# Mutating an antibody Fv against a YARHG domain-containing protein

The target was a YARHG domain-containing protein from unclassified Deltaproteobacteria.

Target sequence: MHATWVSLLVWVLLIPEYWVPAVPGREDLGDFRVGKWASAGEFPTLAECEQFRATTIGITSAQGALDAAARFNSGMCLDKEEAQKYLSR

Starting Fv, with heavy (HC) and light (LC) chains each numbered sequentially: VH: EVKLVESGGGLVQPGGSLRLSCATSGFTNKIYDMAWVRQPPGKALEWLAFIIDDPRKDTTDYSASVKGRFTISRDNSQSILYLQMNTLRAEDSATYYCARDGDDGSPYAYWGQGTLVTVSA VL: QVLMTQTPLSLPVSLGDQASISCRSSQSLTLSDGYILLEWYLQKPGQSPKLLIYKASNRASGVPDRFSGSGSGTDFTLKISRVEAEDLGVYYCFQSLRLPLTFGGGTKLEIK

All structures and binding effects here were computed rather than measured, so they could be mistaken.

## HC Asp53Thr and LC Leu37Ile

HC Asp53 hydrogen-bonded through its backbone to target Arg33 and Trp37 and leaned on Tyr86, while LC Leu37 touched target Tyr18 and Val34. The mutations seemed to help predicted binding, and this mutant became the parent sequence.

Thr53 kept those contacts and added side-chain hydrogen bonds to Arg33 and Trp37. Ile37 touched only Val34, and LC Asp33 no longer sat near the like-charged target Asp67. Either effect could have contributed.

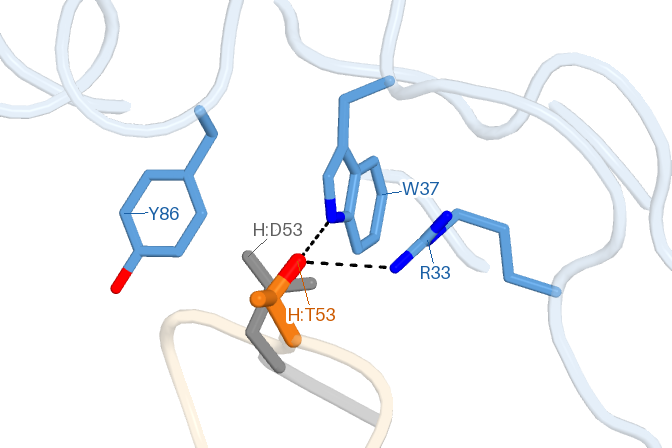
HC Asp53Thr, old side chain in gray and new in orange, with target Arg33, Trp37 and Tyr86 in blue. Only one of the repeated predictions is pictured each time, with dashes for its possible hydrogen bonds; the description keeps to bonds found in a majority of the models.

## HC Asp33Tyr and LC Tyr35Asn

HC Asp33 formed a salt bridge with target Arg33, and LC Tyr35 rested against target Tyr18. This variant was predicted to bind far less strongly and was dropped.

No reliable binding mode emerged. Giving up both a charge pair and an aromatic contact may have been too much.

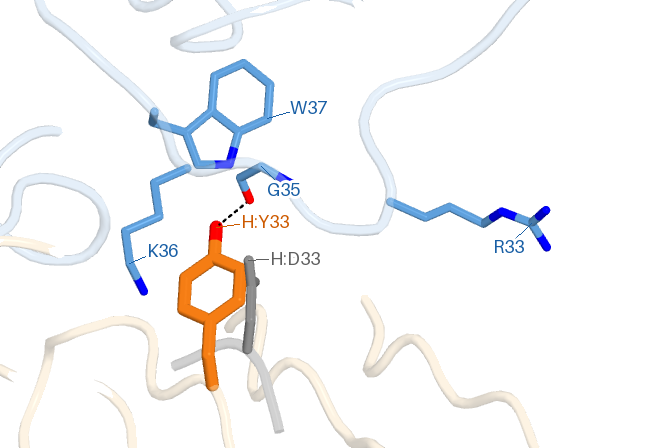
HC Asp33Tyr with target Arg33, Gly35, Lys36 and Trp37.

## HC Arg56Asn, LC Leu31Thr and LC Tyr35His

HC Arg56 hydrogen-bonded to the backbone of target Ser74 and lay against Met76. Both LC residues touched target Tyr18. The predicted strength of binding shrank sharply, so the parent sequence stayed.

The packing partners were unchanged, but the Ser74 bond disappeared, as did HC Thr53's side-chain bonds. Asparagine was probably too short to reach Ser74, and the more polar LC residues may have suited Tyr18 less well.

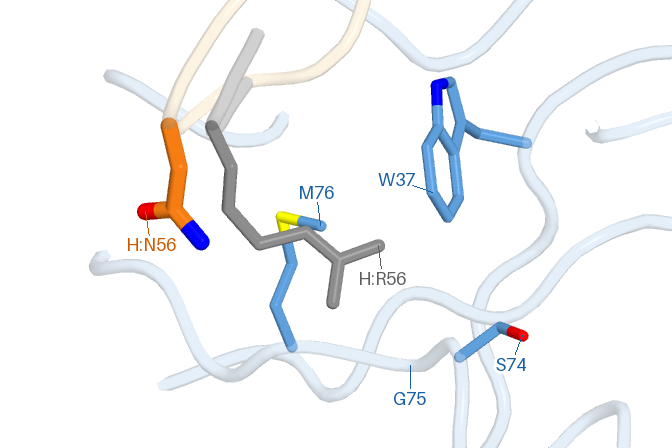
HC Arg56Asn with target Trp37, Ser74, Gly75 and Met76.

## HC Ile31Val and LC Tyr35Phe

HC Ile31 touched target Lys85 and Tyr86, with a backbone-to-backbone hydrogen bond to Lys85. LC Tyr35 met target Tyr18. The mutations seemed not to matter for predicted binding and were not kept.

Both replacements preserved those contacts, suggesting that isoleucine's extra carbon and tyrosine's hydroxyl contributed little.

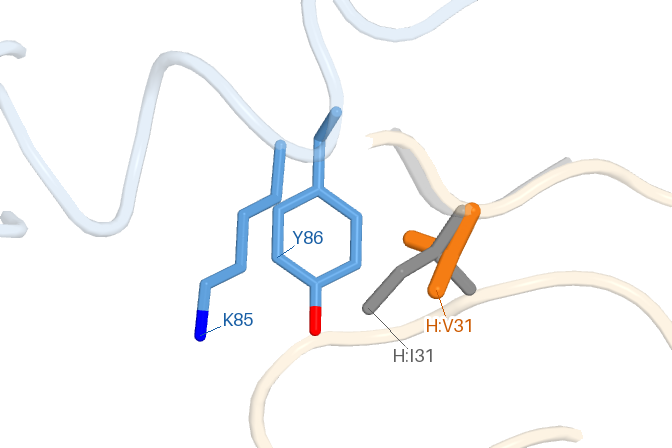
HC Ile31Val with target Lys85 and Tyr86.

## HC Asp33Tyr and LC Ser32Asp

HC Asp33 paired with target Arg33, and LC Ser32 hydrogen-bonded to target Asp67. This variant probably bound much less strongly, by the prediction, and was discarded.

Tyr33 lay along target Val34, Gly35 and Lys36, bonding to the Gly35 backbone, but the salt bridge was gone. HC Ile52 and Thr53 also lost Arg33, while LC Asp32 put a negative charge beside Asp67. Both mutations plausibly worsened the electrostatics.

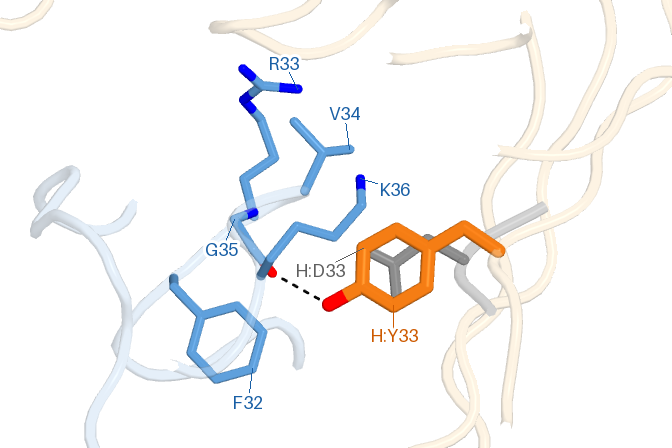
HC Asp33Tyr with target Phe32, Arg33, Val34, Gly35 and Lys36.

## HC Pro55His, LC Leu31Ser and LC Ile37Phe

HC Pro55 nestled among target Trp37, Met76, Leu78 and Tyr86. LC Leu31 and Ile37 touched target Tyr18 and Val34, respectively. Predicted binding strength fell steeply, leaving the parent sequence in place.

The complex could not be modelled confidently. Histidine may have been too large and polar for proline's hydrophobic niche, though either LC mutation could share the blame.

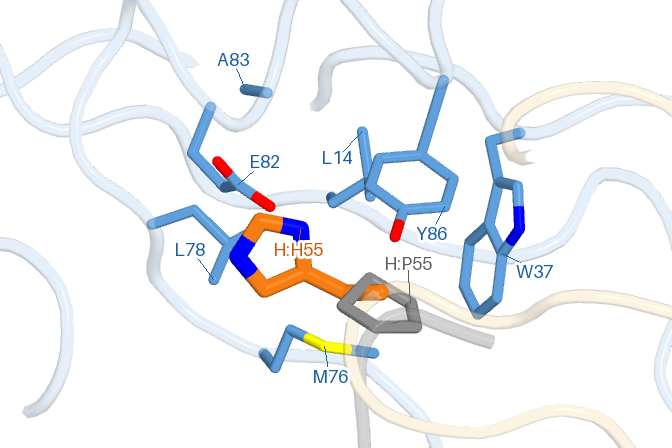
HC Pro55His, overlaid on the parent pose, with target Leu14, Trp37, Met76, Leu78 and Tyr86.

## HC Asp33Glu, LC Asp33Asn and LC Leu97Phe

HC Asp33 was salt-bridged to target Arg33, LC Asp33 touched target Tyr18, and LC Leu97 touched target Val20. The mutations seemed to hurt predicted binding badly and were rejected.

Glu33 kept the bridge and Phe97 kept Val20, while Asn33 only grazed target Glu17 and Tyr18. Arg33 gained contacts with HC Phe50 and LC Ser96 but lost its bonds to HC Thr53. The longer acid may have repositioned the arginine.

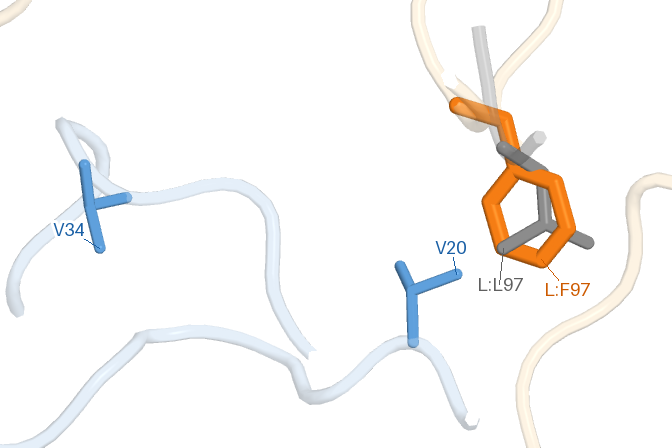
LC Leu97Phe with target Val20 and Val34.

## LC Leu31Phe and LC Leu97Trp

These leucines sat against target Tyr18 and Val20, respectively. The variant was expected to bind far less strongly and went no further.

Its placement on the target was uncertain. Two bulkier rings might have crowded this patch, but there were no dependable contacts to confirm that.

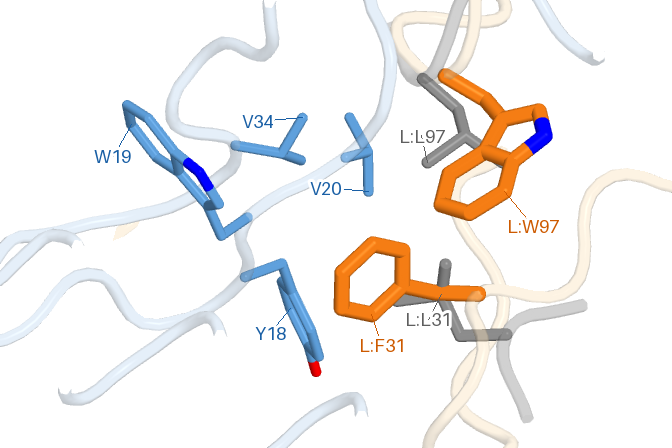
LC Leu31Phe and Leu97Trp, overlaid on the parent pose, with target Tyr18, Trp19, Val20 and Val34.

## HC Gly105Ser, LC Leu31Asn and LC Ser96Asn

HC Gly105 brushed target Lys36, LC Leu31 packed against target Tyr18, and LC Ser96 brushed target Val34. Computed binding strength dropped greatly, and the parent sequence remained.

Again no trustworthy complex emerged. Losing the leucine's shape and nonpolar surface was one candidate cause, and enlarging two small residues was another.

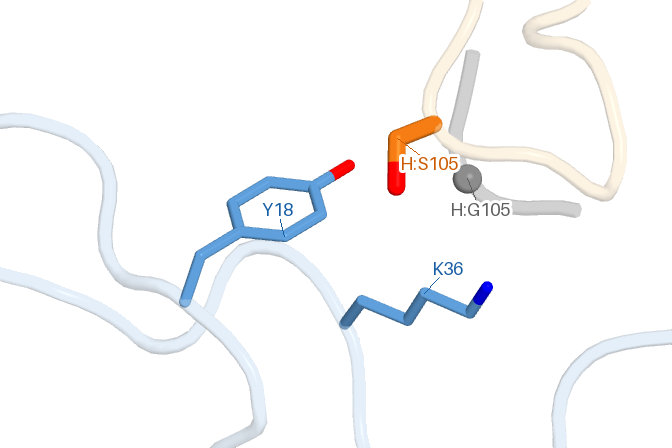
HC Gly105Ser with target Tyr18 and Lys36.

## HC Asn29Ile, HC Ile31Tyr and LC Ile36Thr

HC Asn29 grazed target Lys85, HC Ile31 contacted Lys85 and Tyr86, and LC Ile36 had no stable partner. The mutations appeared to help predicted binding, and all three entered the parent sequence.

Tyr31 packed against target Lys85, Tyr86 and Arg89, its backbone now bonding to Arg89 instead of Lys85. Ile29 and Thr36 made no lasting contact, and hydrogen bonds from HC Lys30 to target Leu87 and from the HC Thr53 side chain to target Trp37 disappeared. The ring's longer reach was a plausible explanation, though it was never tested alone.

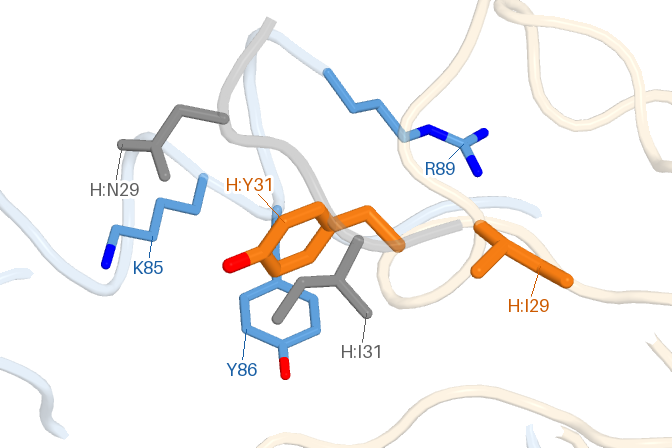
HC Ile31Tyr and Asn29Ile with target Lys85, Tyr86 and Arg89.

## HC Arg56Ile and HC Asp101Tyr

HC Arg56 engaged target Ser74 and Met76, and HC Asp101 now formed a salt bridge with target Arg89. This variant was modelled as binding much less strongly and was set aside.

Ile56 kept only Met76, while Tyr101 touched target Gly35 and bonded to its backbone. That likely could not replace both the Ser74 bond and the salt bridge.

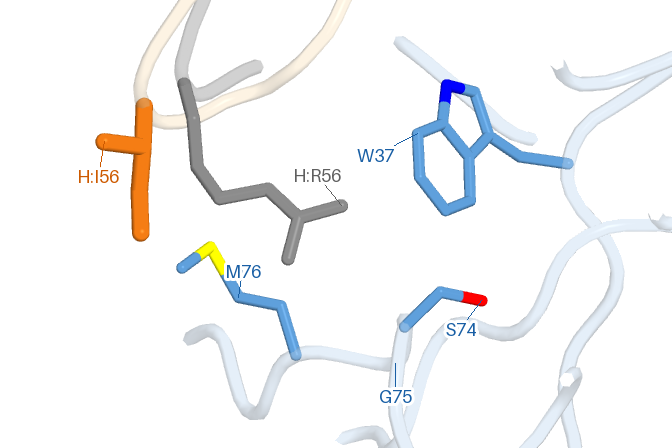
HC Arg56Ile with target Trp37, Ser74, Gly75 and Met76.

## LC Thr30Asn, LC Ile37Leu and LC Ser96Asp

LC Thr30 had no regular partner, Ile37 touched target Val34, and Ser96 skimmed target Phe32 and Val34. Predicted binding strength persisted at about the same level, and the parent sequence was retained.

The replacements behaved like the originals. LC Lys55 gained packing and a hydrogen bond with target Tyr18, perhaps offsetting the lost side-chain bond from HC Thr53 to target Arg33.

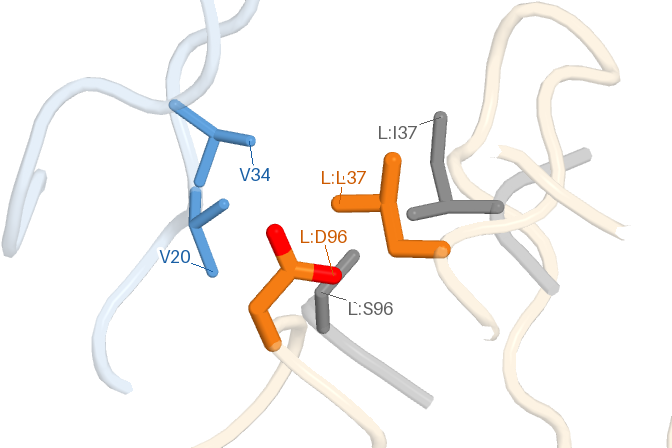
LC Ile37Leu and Ser96Asp with target Val20 and Val34.

## LC Ile37Leu and LC Ser96Asp

LC Ile37 rested on target Val34, and Ser96 lay at the edge of target Phe32 and Val34. The pair made little apparent difference to predicted binding and was not adopted.

Those contacts held, and LC Lys55 again engaged target Tyr18. This time HC Thr53 kept its bond, so the contacts did not explain the absence of a gain.

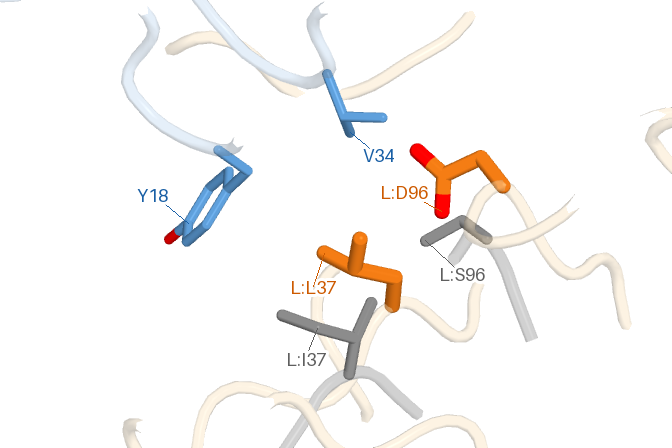
LC Ile37Leu and Ser96Asp with target Tyr18 and Val34.

## LC Thr30Asn and LC Ile37Leu

Of LC Thr30 and Ile37, only the latter consistently touched the target, at Val34. The variant was predicted to bind about as strongly, so the parent sequence stood.

Leu37 kept Val34, Asn30 found no partner, and the trade of HC Thr53's Arg33 bond for LC Lys55's Tyr18 contacts recurred. Leucine and isoleucine looked interchangeable here, hinting that the earliest gain owed more to HC Asp53Thr.

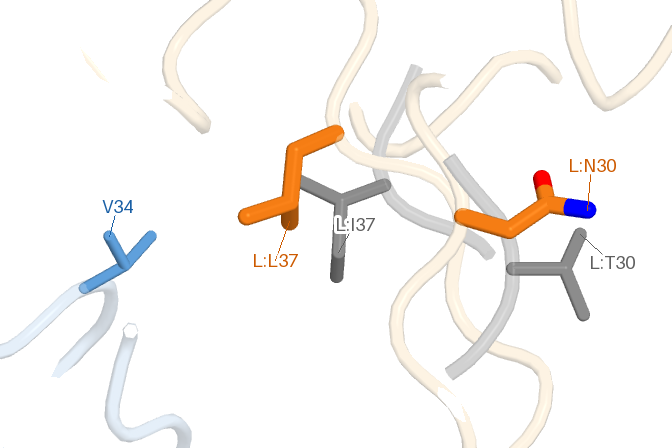
LC Ile37Leu and Thr30Asn with target Val34.

## HC Asp33Glu and LC Arg98Ile

HC Asp33 paired with target Arg33, while LC Arg98 lightly touched target Val20 and Phe32. Predicted binding strength shrank drastically, and the mutant was dropped.

Glu33 kept the bridge, but Ile98 had no stable contact and the Fv shifted. Arg33 again moved toward HC Phe50 and LC Ser96, losing HC Ile52 and the Thr53 backbone bond. Seeing this with both glutamate mutants suggested that length mattered as well as charge.

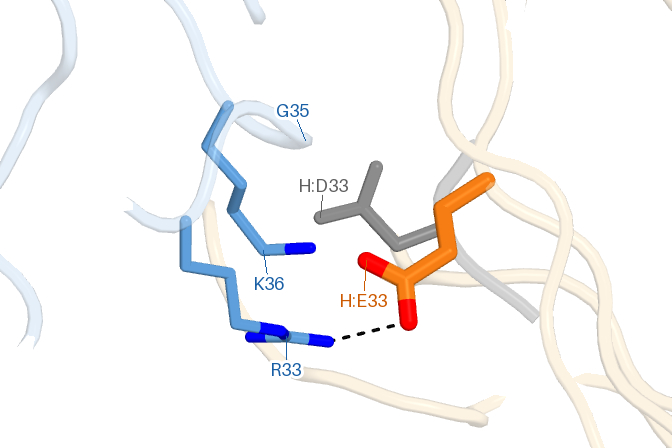
HC Asp33Glu with target Arg33, Gly35 and Lys36.

## What this target wants from a binder

The best design carried HC Asn29Ile, Ile31Tyr and Asp53Thr with LC Ile36Thr and Leu37Ile. It was predicted to bind far better than the starting Fv, with a confidently modelled interface.

Final sequence: VH: EVKLVESGGGLVQPGGSLRLSCATSGFTIKYYDMAWVRQPPGKALEWLAFIITDPRKDTTDYSASVKGRFTISRDNSQSILYLQMNTLRAEDSATYYCARDGDDGSPYAYWGQGTLVTVSA VL: QVLMTQTPLSLPVSLGDQASISCRSSQSLTLSDGYTILEWYLQKPGQSPKLLIYKASNRASGVPDRFSGSGSGTDFTLKISRVEAEDLGVYYCFQSLRLPLTFGGGTKLEIK

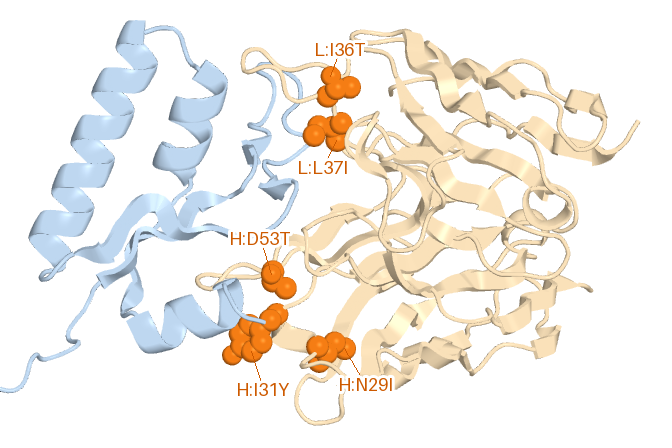
The final complex, target in pale blue and Fv in pale orange, with mutated side chains as orange spheres.

On the HC, the predictions favored a short acid at 33 and threonine at 53 for target Arg33, compact Pro55 in the hydrophobic patch around target Trp37, and a long hydrogen-bond donor, Arg56, for the target Ser74 backbone. They also favored Tyr31 and acidic Asp101 around target Arg89.

On the LC, they favored Leu31 and tyrosine or phenylalanine at 35 against target Tyr18, isoleucine or leucine at 37 against target Val34, and neutral Ser32 beside target Asp67. LC Lys55 paired with target Glu17 and HC Phe50 and LC Leu99 covered target Phe32, but these were never varied.

The predictions argued against replacing HC Asp33 or LC Leu31, shortening HC Arg56, adding an acid at LC 32, or putting bulky rings at HC 55 or LC 37 and 97. Each warning came from mutants with several mutations, so blame for any one remained an inference.